Client: The target is GmhB, a D-glycero-D-manno-heptose 1,7-bisphosphate phosphatase from Nostocales, possibly just one domain of it: MKSLEDAIAEQQYTLELIPQLEAVYFCPDMKGLVVYRVTRNDAVKLADHTPDGEFLEEKFRYRKPGAGMIFRASIDFDIDLTKSWMIGDRDEDEKAAKAAGVNFMPAEIWHMRFTPGMYEIRQATQSQLEFLEGINLN

The starting binder is a nanobody: QVKLEESGGGLVQAGGSLRLSCAASGSTSILFVMGWFRQAPGKEREFVADIILKNGLTYYADSVKGRFTIYRDNYKNTVYLQMNSLKPEDTAVYYCNALDFQRGIKYWGQGTQVTVSS

Predicted complex (target, then binder):
């Protein structure tokens, strides 16, 4: 059985393993109206829109294809979404990125970022290629 | 804590234009998005357009794309809806709304009537 407490502990362990991660967001409800944020220091119930859920637009829902988690992260970390990238492998990931105005990178192309030539064979867009070239110089 | 006041509604001939305004007052720094819904008699309230206040990103219902434009002033407390090429099916009460996304609170204005005659 997996409790909310167990889910939080799993995410805090992930954060310890991957120092580059700043936070994990998760939505425990099927309607996408509740969101938690986990950092190395805390776990917080950030919002519960259940009382007014009938008026929360699909794009603000916390379950993809809604972009609620992306918008929340942009507030929490003061992120410029137009300069940001979302990496995902599902159609709902790309739909969430589009709803938030965030650039989308297919996970398949992302995984090939250290093997030049492979992502040129996969139908990568020019903007995807330009982003990958920039990070590879670092 | 946040009050929204619409203005600019009225009667207009088909093909005409109107501009709606929504002024927010009170603790407006907490607002993430402002926008417009509309409700025709006997119909459910429907989304029209909104704008994310921080970055200016806009969204439109398919039925109004290319005809309506939402924008904000530089002080981020007033949003406008420019409605061009109006059709009789645009007739509705237009409601301003705003979202405090961090607290999950929506605010609504009182509505302004738009009537498009053929």
């Amino acid at each position: 059985m997996k409790s909310l407490e167990d889910a939080i502990a799993e995410q805090q362990y992930t954060l310890e393993l991957i120092p580059q991660l700043e936070a994990v967001y998760f939505c425990p409800d099927m309607k996408g109206l509740v969101v938690y944020r986990v950092t190395r220091n805390d776990a917080v119930k950030l919002a519960d829109h259940t009382p007014d859920g009938e008026f929360l637009e699909e794009k603000f829902r916390y379950r993809k294809p809604g972009a609620g988690m992306i918008f929340r992260a942009s507030i929490d970390f003061d992120i410029d979404l137009t300069k940001s990238w979302m990496i995902g492998d599902r159609d709902e990931d790309e739909k969430a990125a589009k709803a938030a105005g965030v650039n989308f990178m297919p996970a398949e192309i992302w995984h090939m970022r250290f093997t030049p030539g492979m992502y040129e064979i996969r139908q990568a867009t020019q903007s995807q290629l330009e982003f990958l070239e920039g990070i590879n110089l670092n | 804590q946040v009050k929204l006041e619409e203005s600019g509604g009225g009667l207009v001939q088909a093909g005409g234009s109107l501009r709606l305004s929504c002024a927010a007052s009170g603790s407006t720094s907490i607002l993430f998005v402002m926008g417009w819904f509309r409700q025709a008699p006997g119909k459910e309230r429907e989304f029209v357009a909104d704008i994310i206040l921080k970055n200016g990103l806009t969204y439109y219902a398919d039925s109004v794309k290319g005809r309506f434009t939402i924008y904000r002033d530089n002080y981020k407390n007033t949003v406008y809806l420019q409605m061009n090429s109006l059709k009789p099916e645009d007739t509705a009460v237009y409601y301003c709304n705003a979202l405090d996304f961090q607290r999950g609170i929506k605010y609504w204005g009182q509505g302004t009537q738009v009537t498009v005659s053929s």

Where does it sit?

Consultant: On a largely helical face of the target, where F60, F71 and I75 form a hydrophobic patch, with charged E57, K59, R72 and D78 around it and K98 to G101 to one side. Numbering runs sequentially along each chain, without an antibody scheme. All structures and binding effects here are computed, not measured, and may be mistaken.

Client: What does L57→I do in the binder's CDR2?

Consultant: Predicted binding is about the same. Leucine rests against the target's A100, whereas isoleucine lies against its T82, and binder Q102 loses a backbone hydrogen bond to target R72. One hydrophobic contact replaces another, and the starting design remains the current lead.

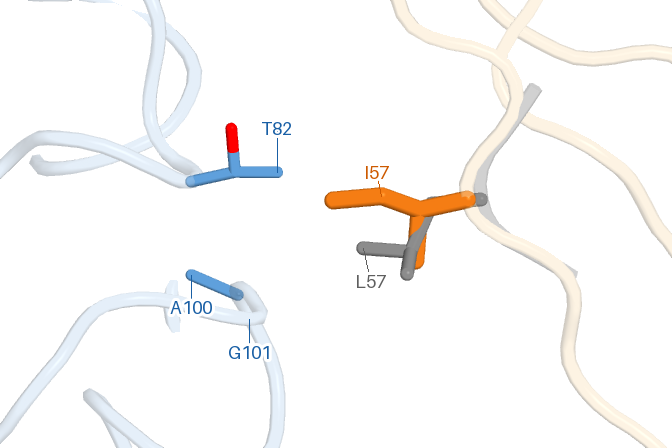
L57→I near target T82, A100 and G101, with the old side chain gray, the new one orange and target residues blue. Throughout, dashed lines are the polar contacts of just the one model drawn; only those that persist from model to model count as bonds in the text.

Client: And K54→H, in the same loop?

Consultant: The calculation is indifferent. Lysine forms a salt bridge with target D78, while the shorter, mostly neutral histidine finds no lasting partner. That bridge seems to contribute little.

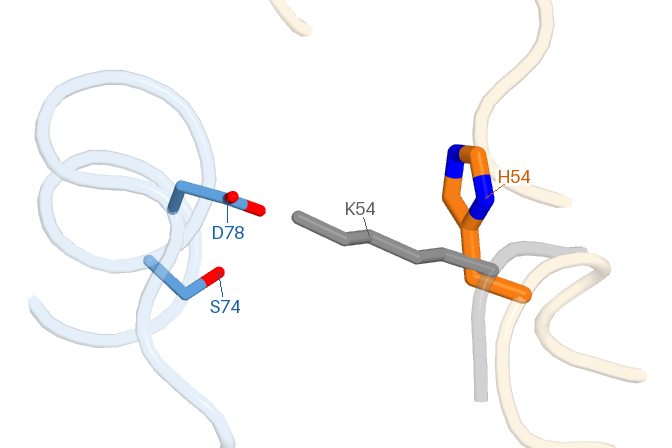
K54→H with target S74 and D78.

Client: What about F101→W in CDR3?

Consultant: It is a poorer predicted binder. Phenylalanine nestles among the target's F60, Y62, G68, F71, R72 and I75. Tryptophan reaches target H49 but gives up Y62 and I75, and neighboring binder Q102 loses its hold on R72. The larger ring probably fits this pocket less well.

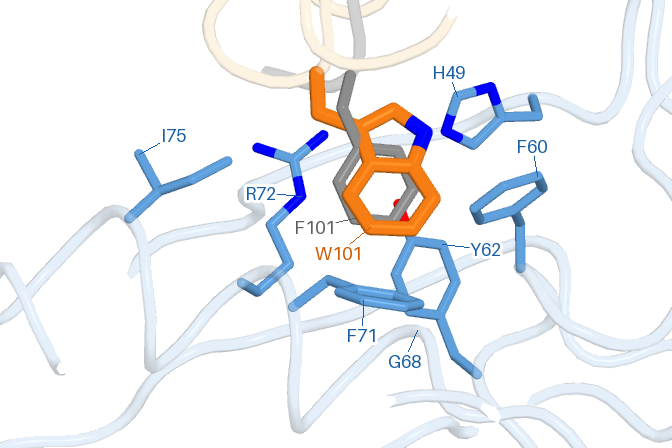
F101→W among target H49, F60, Y62, G68, F71, R72 and I75.

Client: How does V33→W in CDR1 fare?

Consultant: It is expected to hurt. Valine sits against target F60, and with tryptophan the binder has no reliable modelled placement. Crowding is a plausible cause, though there are no new contacts to confirm it.

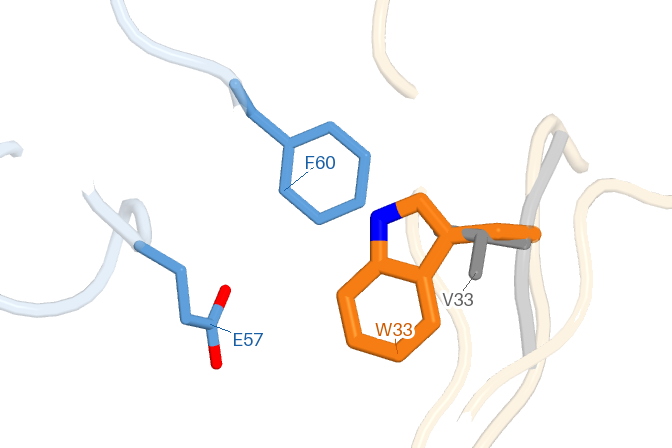
V33→W beside target E57 and F60.

Client: Suppose Y59→L in CDR2 comes with F101→Y.

Consultant: That is a large predicted loss. Binder Y59 normally lies against target K59 and A99 and hydrogen-bonds to the A99 backbone, a bond leucine's side chain cannot make. Meanwhile, tyrosine brings a hydroxyl into the pocket around binder position 101. The mutant cannot be placed with confidence, and the two effects can't be separated here.

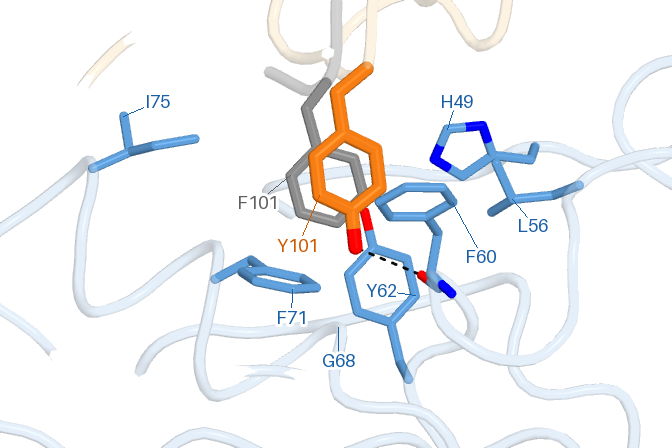
F101→Y, from the paired mutations, with target H49, L56, F60, Y62, G68, F71 and I75.

Client: What happens with K106→P in CDR3?

Consultant: No real change is predicted. Lysine touches target F55, hydrogen-bonds to its backbone and pairs with target E57. Proline trades all this for contact with target D52, so those interactions look dispensable.

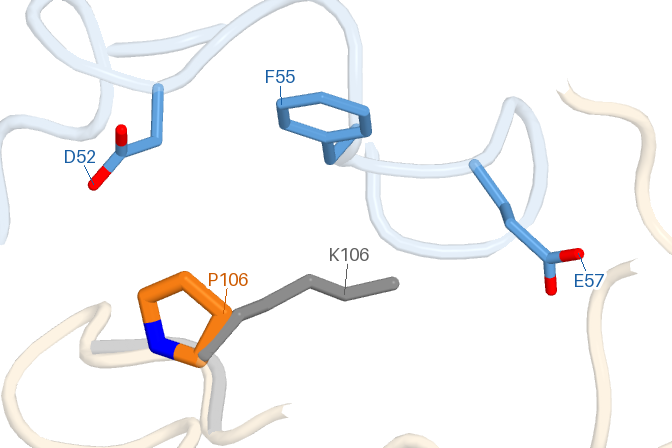
K106→P near target D52, F55 and E57.

Client: And Q102→L, also in CDR3?

Consultant: The calculation favors it. Both residues lie against target R72 and I75, though the backbone hydrogen bond to R72 disappears. Leucine likely suits the nonpolar surface of I75 and the arginine's hydrocarbon stem better than an amide does. Binder L99 also picks up target L56, while binder K106 stops packing against target F55. This mutant becomes the current lead.

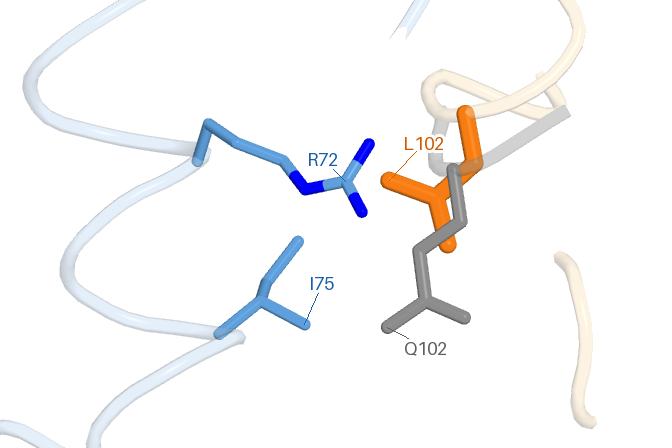
Q102→L against target R72 and I75.

Client: From there, what do F101→L and L102→K do together?

Consultant: They give a predicted loss. Leucine at 101 keeps target F71 and I75 but lets go of F60, Y62, G68 and R72. Lysine at 102 still lies against R72 and I75, bringing positive charge near the arginine. An underfilled pocket or charge repulsion could each contribute.

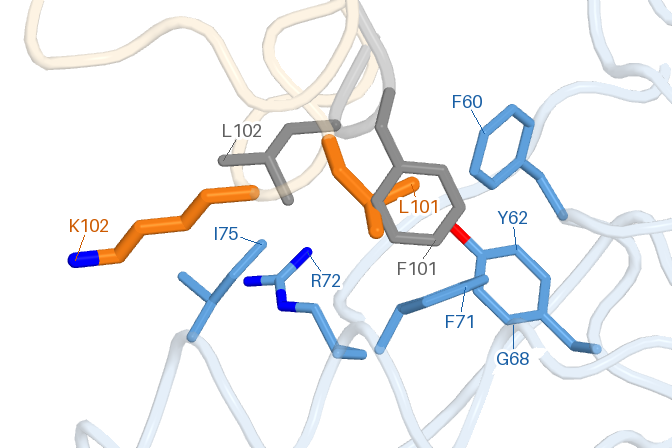
F101→L and L102→K with target F60, Y62, G68, F71, R72 and I75.

Client: How does L57→I behave in the current lead?

Consultant: Again it is neutral in the calculation. Leucine now only grazes target K98 to G101, and isoleucine merely brushes target T82, A100 and G101. Binder Y59 gains contact with target A99, but neither aliphatic residue at 57 engages firmly.

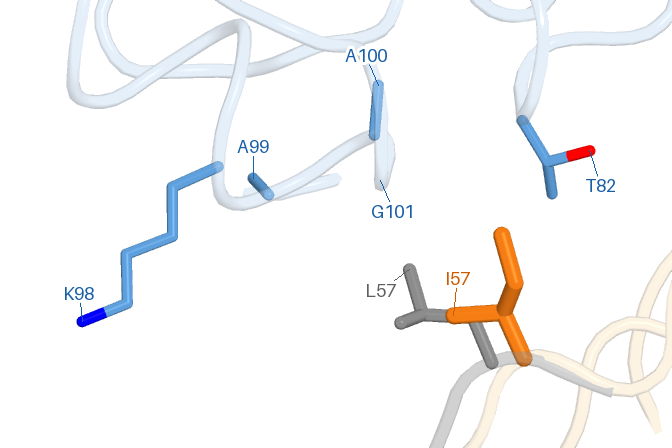
L57→I near target T82, K98, A99, A100 and G101.

Client: What about N55→D in CDR2 with F101→L?

Consultant: The pair is disfavored by the calculation. Binder position 55 only skims the target, near L81, with either residue. Leucine at 101 makes glancing contacts where phenylalanine was well seated, and new hydrogen bonds from binder K54 to target S74 and the I79 backbone don't compensate. F101→L is common to this mutant and the L102→K one, making it the likelier cause, though it never appears alone.

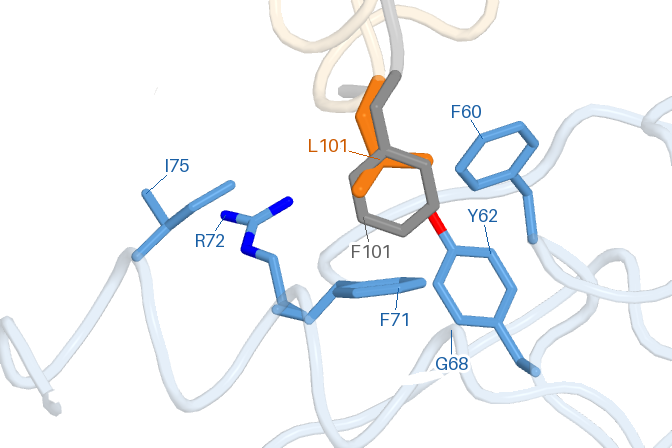
F101→L, from the pairing with N55→D, among target F60, Y62, G68, F71, R72 and I75.

Client: And F32→I in CDR1 with I52→Y in CDR2?

Consultant: This is a much poorer predicted binder. Binder F32 covers target F60, F71 and I75, and binder I52 also meets F71. After the change, no dependable binding position emerges. Removing one ring and adding another may spoil the fit over the hydrophobic patch, but either mutation could be responsible.

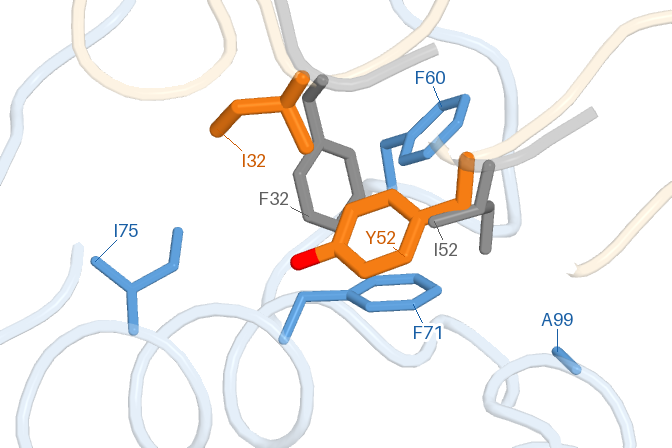
F32→I and I52→Y with target F60, F71, I75 and A99.

Client: What does L99→V do in CDR3?

Consultant: It is expected to hurt. Leucine reaches target L56 and F60, whereas valine keeps no stable contact. It is equally a hydrophobic residue, but apparently too short to span the gap.

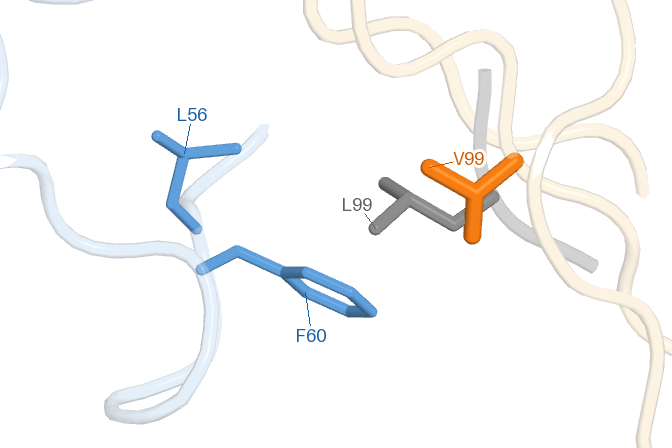
L99→V near target L56 and F60.

Client: And F101→Q?

Consultant: The calculation strongly disfavors it. The ring that filled the pocket between target F60 and F71 is gone, and the complex has no convincing modelled arrangement. A flexible, polar amide is presumably a poor substitute in such nonpolar surroundings.

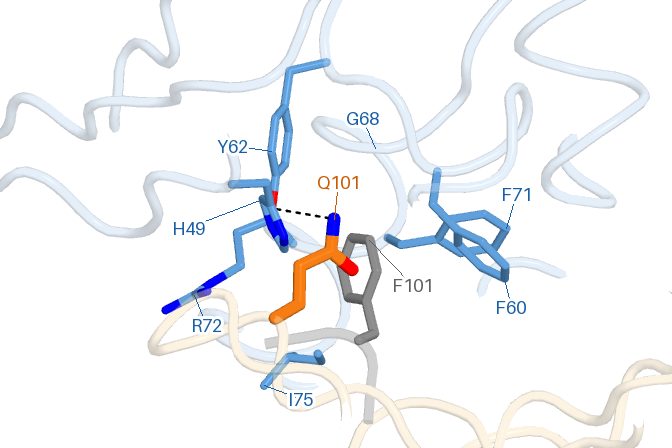
F101→Q with target H49, F60, Y62, G68, F71, R72 and I75.

Client: What about F101→Y by itself?

Consultant: Predicted binding is poorer. Tyrosine retains target F60, Y62 and F71 and hydrogen-bonds to the F60 backbone, but loses G68, R72 and I75. Accommodating the hydroxyl may shift the ring. The drop is milder than when Y59→L accompanied it, hinting that binder Y59 matters too, although the parent designs differ.

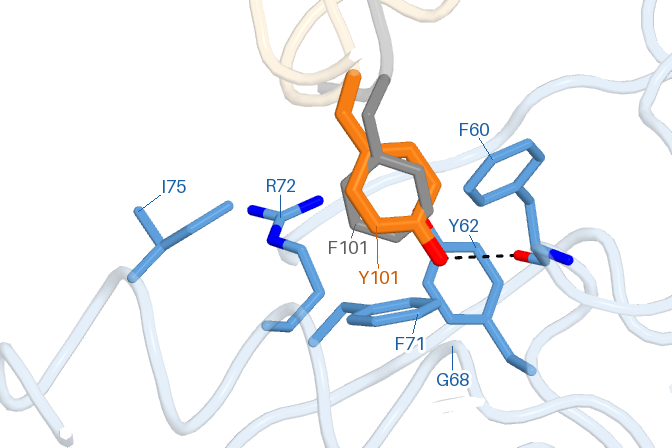
F101→Y among target F60, Y62, G68, F71, R72 and I75.

Client: How do I52→L and L57→Y fare together in CDR2?

Consultant: They leave predicted binding essentially level. Leucine at 52 meets target F71 just as isoleucine does. Tyrosine at 57 turns a faint touch into packing against target A100 and G101, with a hydrogen bond to the K98 backbone. The contacts don't explain why that brings no gain, and the current lead stands.

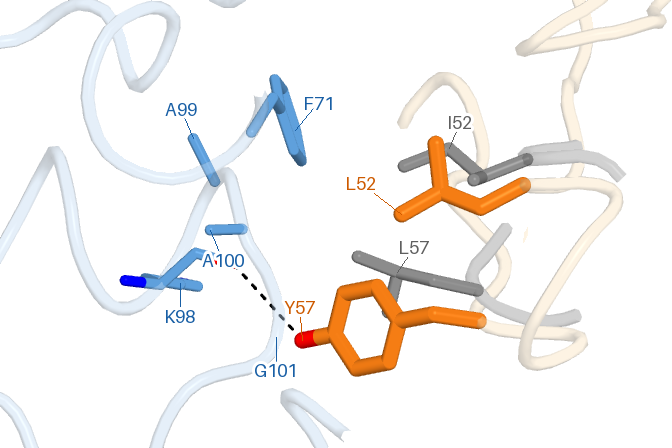
I52→L and L57→Y with target F71, K98, A99, A100 and G101.

Client: And V33→A in CDR1 with L57→R?

Consultant: Together they are a predicted gain. Alanine still touches target F60. Arginine lies along target A100 and G101 and hydrogen-bonds to the backbone of K98 and A99, plausibly because carbonyls at a helix end suit a positively charged donor. Binder I52 moves from target F71 to F60, binder F37 and D50 gain packing against target E57 and K59 respectively, and binder L99 loses target L56. Neither mutation can take sole credit, and both go into the current lead.

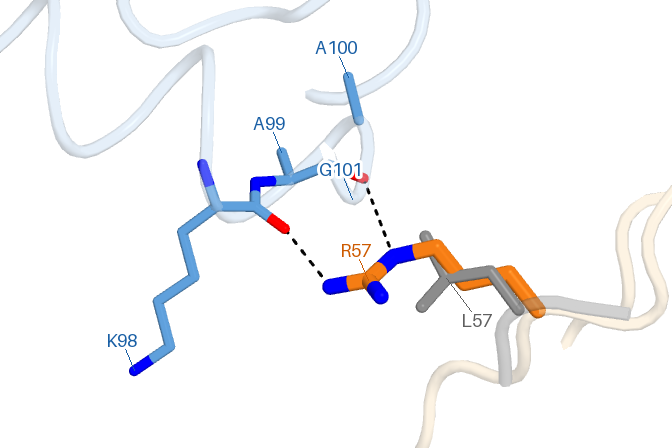
L57→R, from the pairing with V33→A, beside target K98, A99, A100 and G101.

Client: What do F32→V and R57→F do to that design?

Consultant: They are expected to hurt badly. Valine at 32 loses target F71 and scarcely reaches F60 and I75. Phenylalanine at 57 touches only target G101 and cannot make arginine's hydrogen bonds. Binder F101 also slips off target I75. Both mutated sites lose contacts, so the blame can't be apportioned.

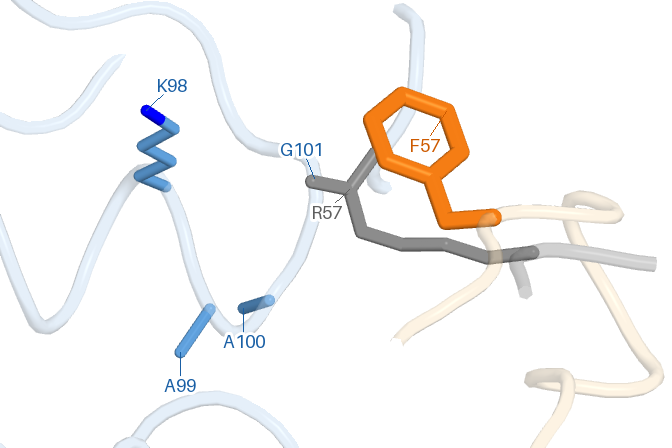
R57→F, from the pairing with F32→V, near target K98, A99, A100 and G101.

Client: Which design comes out best overall?

Consultant: The one carrying V33→A, L57→R and Q102→L. It is a far better predicted binder than the start, with moderate confidence in the modelled interface: QVKLEESGGGLVQAGGSLRLSCAASGSTSILFAMGWFRQAPGKEREFVADIILKNGRTYYADSVKGRFTIYRDNYKNTVYLQMNSLKPEDTAVYYCNALDFLRGIKYWGQGTQVTVSS

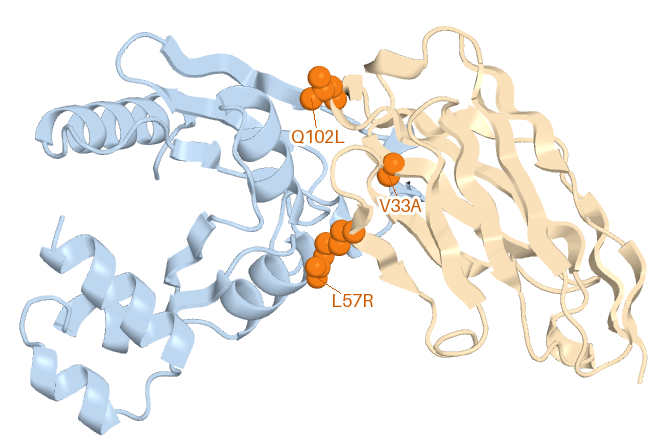
The whole final complex, with the target pale blue, the binder pale orange and side chains that differ from the start as orange spheres.

Client: So what does this target want from a binder?

Consultant: The predictions favor close hydrophobic cover of the target's F60, F71 and I75. Binder position 101 does best as phenylalanine, ahead of larger, hydroxylated or polar replacements. Leucine suits binder 99, where reach seems to matter, and binder 102, against target R72 and I75. Binder F32 and Y59 look worth keeping, though the evidence comes from paired mutations.

At the edge, the calculation favors arginine at binder 57, facing the target's K98 and A99 backbone, combined with alanine at binder 33. The salt bridges from binder K54 and K106 each appear optional. What the predictions discourage is great bulk at binder 33, shorter side chains over the hydrophobic patch, and giving up the phenylalanine in the central pocket.